# Tuning a nanobody against a Frizzled-like domain

The starting design is a 124-residue nanobody that sits against a largely helical face of its target, the FZ domain of Frizzled and smoothened-like protein A from Dictyostelium discoideum.

Target sequence: NSDAFCQKKTITSICDPYLFNTDSIYIFNSTTTQESIELEIKRLLGFFSMLPSTCQVPSTYRLICNQYFQTCVPISKTDNSSTIAIPLRPCRESCDYGNGICGTQSITPCTGTFTEPTIYKFPVTSNVFDLSSLGGPSNYDLQCLNI

Starting nanobody: QVQLVESGGGLVQAGGSLRLSCAASGFTGDFSITGWYRQAPGKQRELVAAISSAGYTYYGDSVKGRFTISRGNAKNTVYLQMNSLSVEDTAVYYCARREFSYNDDYGDPSDHYWGQGTQVTVSS

Predicted structure:
């Protein structure tokens, strides 16, 4: 997404102890704020508060939190004019493990693409991105988070 | 003020179906979660199924695949469709609703409401 940018996390969140990186988080566009991301987290965590306590474990929170406050990777455009913001995703195995605890795949799915303003779906088959439409490399290999 | 009105309980033969309804009115929260709980004699109350205003759903392991929770299109009614019932499903079923606002702490809803319960009895 050409409107996306990286931003230092400035608000306090229940997610803070679970986040991979608070120095650079992905913001989908100019209408997305850290407060709006926190609101979506509050809604999801409110739902989890009704579930059995066995669902409320660190791996579940790490999955949820890193899908909402995603680590941002700034990547130089091929002409060096500026950077592109790309979110770093949890590895598929980490995502599957977190969802397997209480069957939450419909809420935090481990498949999909960059289609949501504030929520990412994980690639099914590849960490490789074609960033050429944004002015970046056509075959960029982005490491996943082992959370 | 929030009111929860339950309906649809009763006596049914094993293998049969029932549909429970929970009609809610008067809530003002930013989003809501409705859950169906059940309690059989001598057992602890357990969450059977839950649904949020955002559409998130949960089913307990003992009912997954047999029960379906859903929301009505236009109003604050939540349904629990119970299929393939067995005697182990005999219990008092309670509708519960939690509401949240932007100022609420995680896991601490601003309002927490319970219905009076409806008896479901499954005969063999």
């Amino acid at each position: 997404n050409s409107d996306a940018f990286c931003q230092k996390k400035t608000i306090t969140s229940i997610c803070d102890p679970y986040l991979f990186n608070t120095d650079s988080i992905y913001i989908f566009n100019s209408t997305t704020t850290q407060e709006s991301i926190e609101l979506e987290i509050k809604r999801l965590l409110g739902f989890f508060s009704m579930l059995p306590s066995t669902c409320q474990v660190p791996s579940t929170y790490r999955l949820i939190c890193n899908q909402y406050f995603q680590t941002c990777v700034p990547i130089s455009k091929t002409d060096n004019s500026s950077t592109i913001a790309i979110p770093l995703r949890p590895c598929r195995e980490s995502c599957d493990y977190g969802n397997g605890i209480c069957g939450t795949q419909s809420i935090t799915p481990c498949t999909g693409t960059f289609t949501e303003p504030t929520i990412y779906k994980f690639p099914v088959t590849s960490n490789v991105f074609d960033l050429s439409s944004l002015g970046g490399p056509s075959n960029y290999d982005l490491q996943c988070l082992n959370i | 003020q929030v009111q929860l009105v339950e309906s649809g309980g009763g006596l049914v033969q094993a293998g049969g179906s029932l549909r429970l309804s929970c009609a809610a009115s008067g809530f003002t929260g930013d989003f809501s979660i409705t859950g169906w709980y059940r309690q059989a004699p001598g057992k602890q109350r357990e969450l059977v199924a839950a649904i949020s205003s955002a559409g998130y759903t949960y089913y307990g392991d003992s009912v997954k695949g047999r029960f379906t929770i859903s929301r009505g299109n236009a109003k604050n009614t939540v349904y629990l469709q119970m299929n393939s019932l067995s005697v182990e499903d005999t219990a008092v079923y309670y509708c519960a609703r939690r509401e949240f606002s932007y100022n609420d702490d995680y896991g601490d809803p601003s309002d927490h409401y319970w219905g009076q319960g409806t008896q479901v009895t499954v005969s063999s």

Residues are numbered sequentially along each chain, not by an antibody scheme. The target's hydrophobic patch of Phe47, Met50 and Leu51 is covered by the binder's Ile33 in CDR1, Tyr37 and Leu47 in the framework, and Ala50, Ser52, Tyr56 and Tyr58 in CDR2. CDR3 reaches along the helix to target Glu38, Leu39 and Lys42.

All structures and changes in binding here come from computation, not experiment. Each mutant is made from, and compared with, the working design, meaning the best so far.

## 1. Position 50

What happens on mutating alanine 50 to tryptophan in CDR2?

The modelled interface deteriorates sharply. Ala50 rests against target Phe47, whereas with tryptophan the nanobody cannot be placed reliably. There is probably no room for so large a ring.

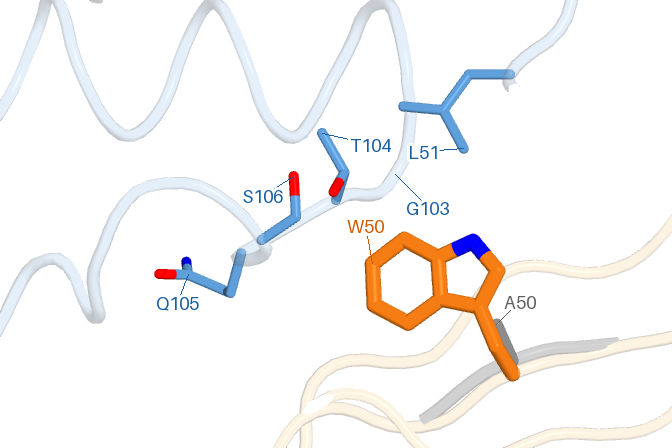
Alanine 50 to tryptophan, with the old binder overlaid on the new pose, showing the old side chain in gray, the new in orange, and target Leu51 and Gly103 to Ser106 in blue. In every panel, a dashed line is a polar contact in that particular model; the text follows the consensus of the predictions, so the two can differ.

## 2. Position 31

How does phenylalanine 31 to tryptophan fare in CDR1?

It scores about level with the working design and is not kept. Trp31 retains the contact with target Arg43 and adds Leu39, but binder Tyr102 loses its backbone hydrogen bond to target Lys42. Gains and losses may cancel.

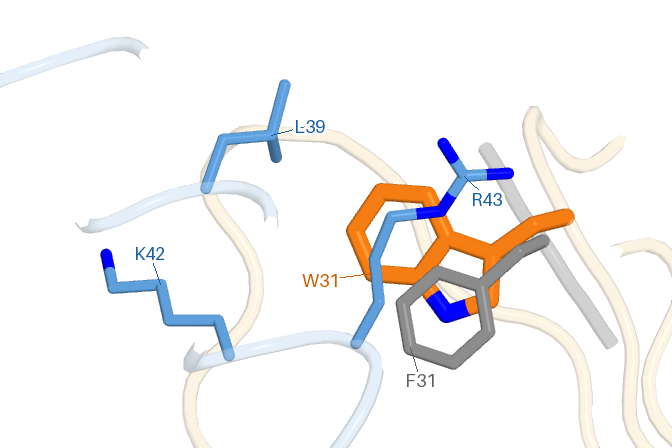
Phenylalanine 31 to tryptophan beside target Leu39, Lys42 and Arg43.

## 3. Position 33

What follows from isoleucine 33 to valine in CDR1?

This mutation is expected to enhance affinity and enters the working design. Isoleucine touches target Gly46, Phe47 and Met50, and valine, one carbon smaller, keeps the latter two. It may fit the patch more comfortably, though no new contact explains the gain.

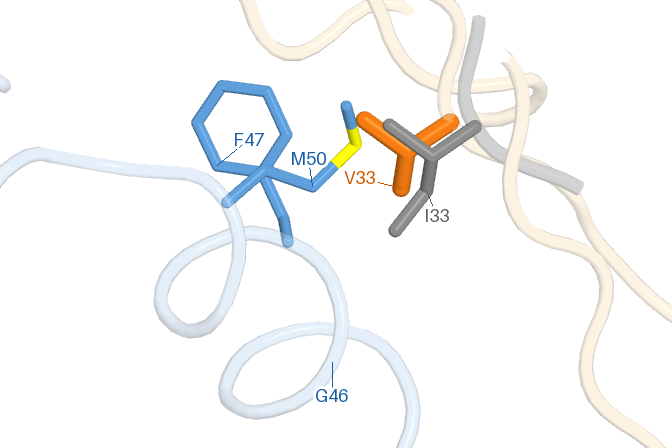
Isoleucine 33 to valine beside target Gly46, Phe47 and Met50.

## 4. Positions 31, 100 and 104

What if phenylalanine 31 to tyrosine in CDR1 accompanies phenylalanine 100 to isoleucine and aspartate 104 to serine in CDR3?

The modelled interface improves, and all three are carried forward. Position 31 stays against target Arg43, position 100 trades target Gly46 for Lys42 and Arg43, and position 104 still only grazes Lys42. Binder Asp30 gains a salt bridge to Arg43, and binder Tyr102 reaches target Glu35 and Glu38. Isoleucine may suit the hydrocarbon stems of lysine and arginine, but no single mutation can take the credit.

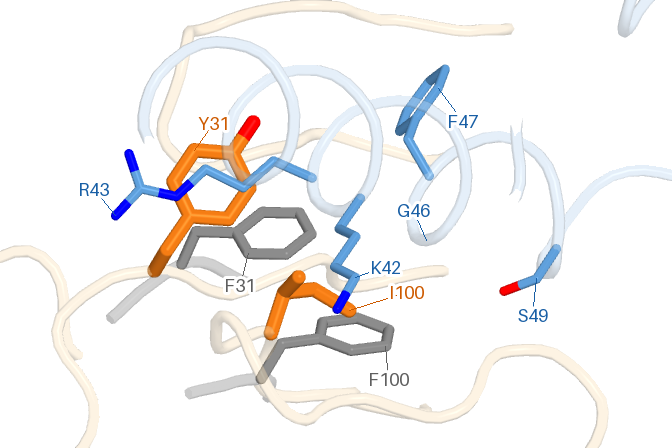
Phenylalanine 100 to isoleucine and phenylalanine 31 to tyrosine near target Lys42, Arg43 and Gly46.

## 5. Position 102

What is the effect of tyrosine 102 to leucine in CDR3?

The mutant scores slightly below the working design. Leucine preserves the contacts with target Glu38 and Leu39 and the backbone hydrogen bond to Lys42, but not the contact with Glu35. Its shorter reach plausibly accounts for the small cost.

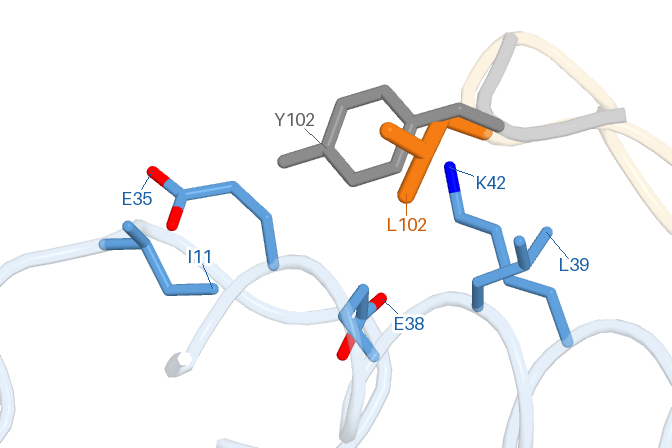
Tyrosine 102 to leucine among target Glu35, Glu38, Leu39 and Lys42.

## 6. Position 106

How does the interface respond to tyrosine 106 to glutamate in CDR3?

A large reduction in affinity is expected. The tyrosine lies against target Ile14, Lys42 and Leu45, while glutamate finds no lasting partner, even in the positively charged lysine. This site seems to call for broad nonpolar contact more than an opposite charge.

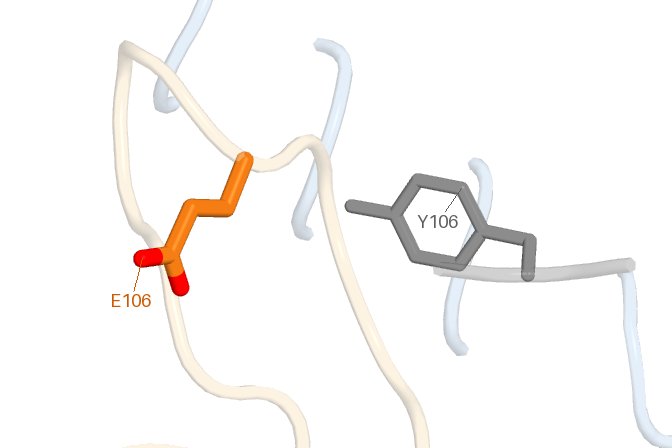
Tyrosine 106 to glutamate, with the old binder overlaid on the new pose and no target residue near enough to draw.

## 7. Position 106 again

What about tyrosine 106 to glycine?

This mutant scores far below the working design. Glycine merely brushes target Lys42, the contacts with Ile14 and Leu45 disappear, and the nanobody shifts. Both replacements suggest that the ring anchors this end of the interface.

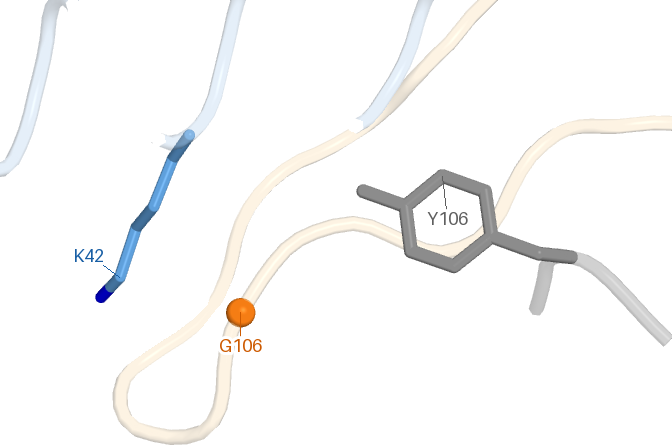
Tyrosine 106 to glycine near target Lys42, with the old binder overlaid on the new pose.

## 8. Positions 33, 56 and 102

What comes of combining valine 33 to asparagine, tyrosine 56 to phenylalanine and tyrosine 102 to histidine, one in each CDR?

The modelled interface deteriorates greatly. Asn33 gains a hydrogen bond to the backbone of target Arg43 but leaves Met50. Phe56 exchanges target Ile107 for Ser106, and His102 keeps only target Leu39, losing Glu35, Glu38 and Lys42. A polar amide on the hydrophobic patch may be costly, but the three effects cannot be separated.

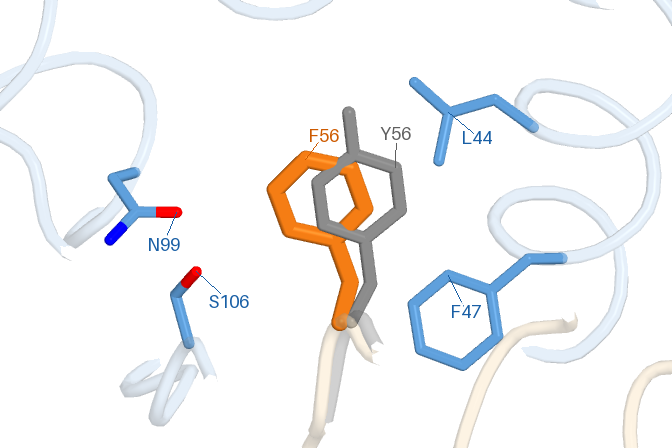
Tyrosine 56 to phenylalanine near target Leu44, Phe47, Asn99 and Ser106, with the old binder overlaid on the new pose.

## 9. Position 34

Where does threonine 34 to valine in CDR1 leave the design?

It scores below the working design. Threonine skims target Met50, and valine makes no consistent contact. Binder Asp30 and Tyr31 both disengage from target Arg43, although Ser32 meets it instead. The effect may be indirect, through the shape of the loop.

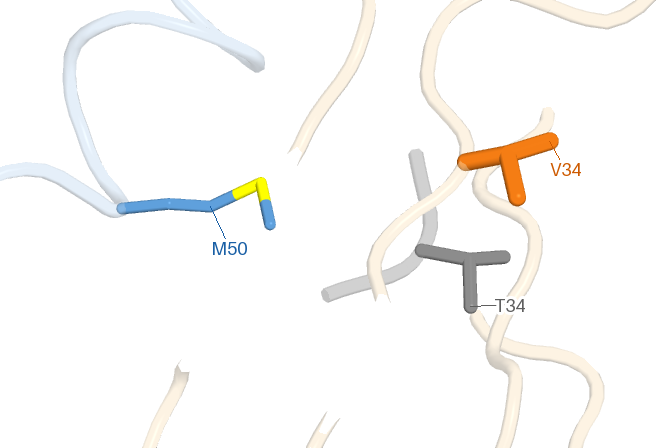
Threonine 34 to valine near target Met50.

## 10. Position 35

What does glycine 35 to serine do in CDR1?

It is expected to reduce affinity. Either residue makes only marginal contact with target Met50. Elsewhere some contacts form, but binder Leu47, Tyr56 and Ile100 part from target Leu51, Ile107 and Lys42, respectively. The added side chain perhaps disturbs how the binding face settles.

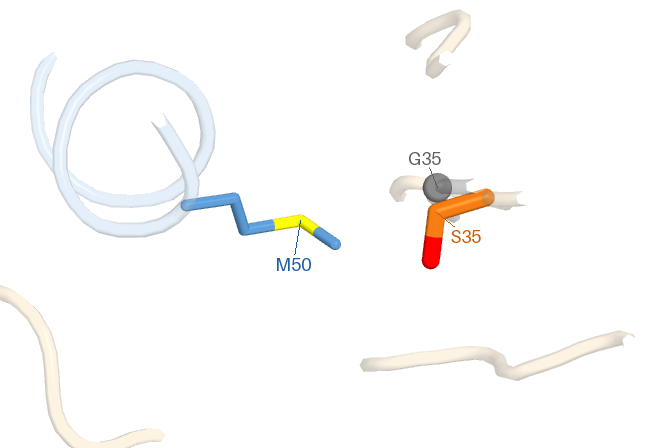
Glycine 35 to serine near target Met50.

## 11. Position 31 again

How does tyrosine 31 to glutamate in CDR1 turn out?

The modelled interface deteriorates. Glutamate stays against target Arg43 and adds a salt bridge to it, but binder Asp30 loses its own. The design apparently swaps one ion pair for another while giving up an aromatic ring.

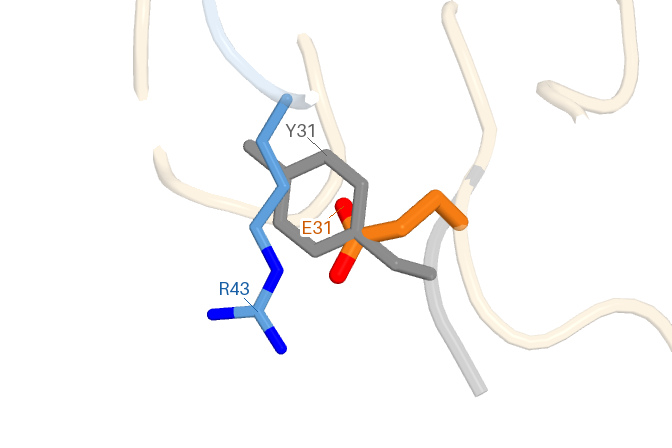
Tyrosine 31 to glutamate beside target Arg43.

## 12. Position 101

What results from serine 101 to asparagine in CDR3?

Predicted affinity falls. Both residues touch target Leu39 and Lys42 only lightly. Among the changes farther away, binder Tyr56 moves from target Ile107 to Ser106, but the contacts offer no clear explanation.

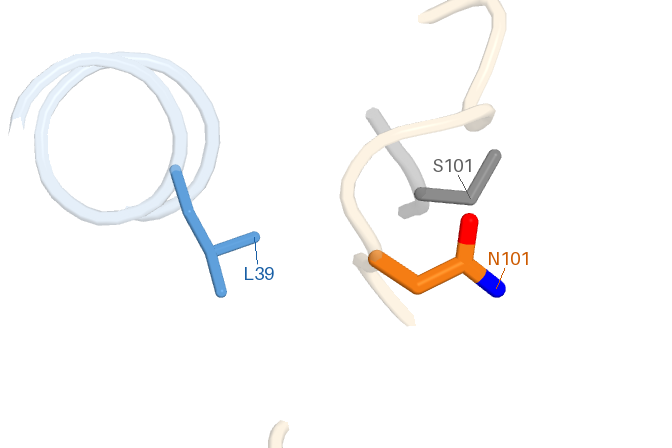
Serine 101 to asparagine near target Leu39.

## 13. Position 58

How does tyrosine 58 to methionine in CDR2 compare?

It scores far below the working design. Tyr58 leans on target Leu51 and Pro52, and the mutant yields no trustworthy arrangement of the complex. A flexible chain probably cannot replace the support of the flat ring.

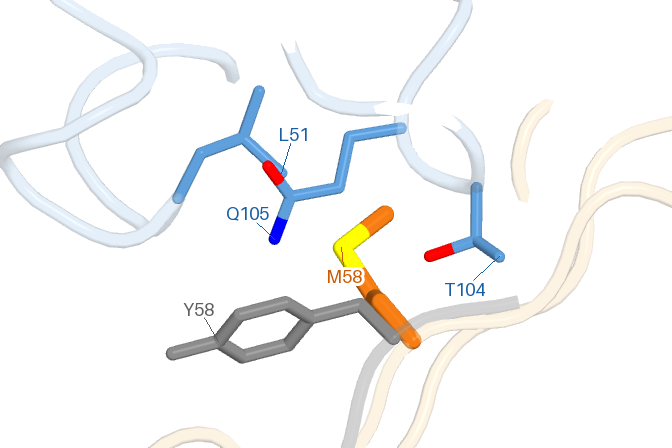
Tyrosine 58 to methionine near target Leu51, Thr104 and Gln105, with the old binder overlaid on the new pose.

## 14. Position 56

What happens with tyrosine 56 to isoleucine in CDR2?

The modelled interface improves greatly, and this mutant becomes the working design. Isoleucine gives up target Leu44 but keeps Phe47 and Ile107. The backbone of binder Thr57 now hydrogen bonds to target Ser106, binder Tyr58 bonds to the backbone of target Cys102, and binder Leu47 reaches target Met50. The compact side chain may let CDR2 settle against the target's loop, outweighing the loss of the Asp30 salt bridge.

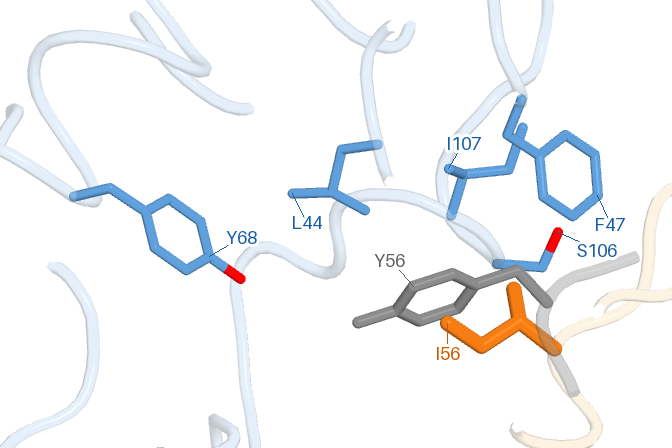
Tyrosine 56 to isoleucine among target Leu44, Phe47, Tyr68, Ser106 and Ile107.

## 15. Position 100

What is the effect of isoleucine 100 to aspartate in CDR3?

The mutation is expected to reduce affinity sharply. Isoleucine lies along target Lys42 and Arg43. Aspartate keeps only Arg43, forming a salt bridge with it, as does binder Asp30. However, the nanobody shifts, and target Met50 loses its hydrogen bond from binder Tyr37 and its contact with binder Leu47. The ion pairs seem a poor exchange for the earlier fit.

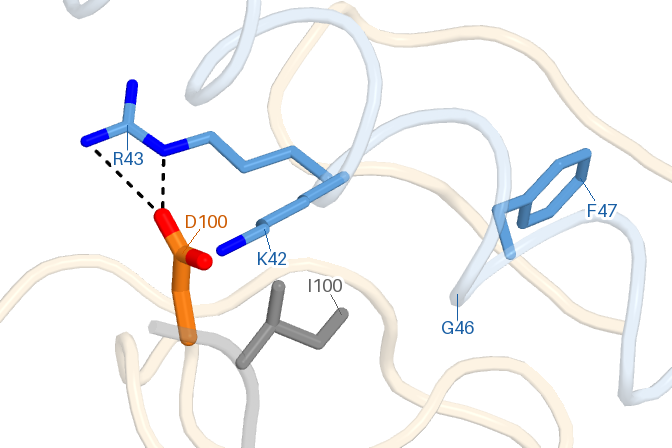
Isoleucine 100 to aspartate near target Lys42, Arg43, Gly46 and Phe47.

## What this target wants

The best design is mutant 14, which scores far above the start and has a confidently predicted interface. It carries phenylalanine 31 to tyrosine, isoleucine 33 to valine, tyrosine 56 to isoleucine, phenylalanine 100 to isoleucine and aspartate 104 to serine.

Final sequence: QVQLVESGGGLVQAGGSLRLSCAASGFTGDYSVTGWYRQAPGKQRELVAAISSAGITYYGDSVKGRFTISRGNAKNTVYLQMNSLSVEDTAVYYCARREISYNSDYGDPSDHYWGQGTQVTVSS

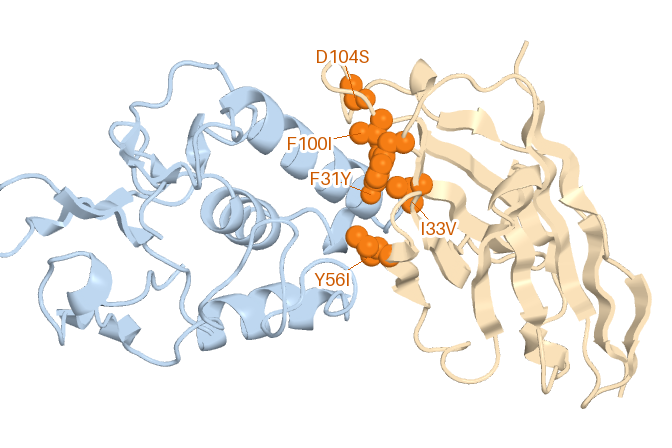
The final complex, with the target pale blue, the binder pale orange and side chains that differ from the start as orange spheres.

The predictions favor compact nonpolar side chains around target Phe47, namely binder Val33, Ala50 and Ile56, with framework Tyr37 and Leu47 covering target Met50. They strongly favor keeping tyrosine at binder position 58, by target Leu51, and at 106, against target Ile14, Lys42 and Leu45. At binder position 102, tyrosine has a slight edge over leucine. Around target Arg43, they favor an aromatic ring at binder position 31 and a hydrophobic side chain at 100.

They disfavor bulk at binder position 50 and acidic residues at 31, 100 or 106, even where a salt bridge forms. They also favor retaining binder Thr34, Gly35 and Ser101, where modest substitutions carry a cost despite little direct contact with the target.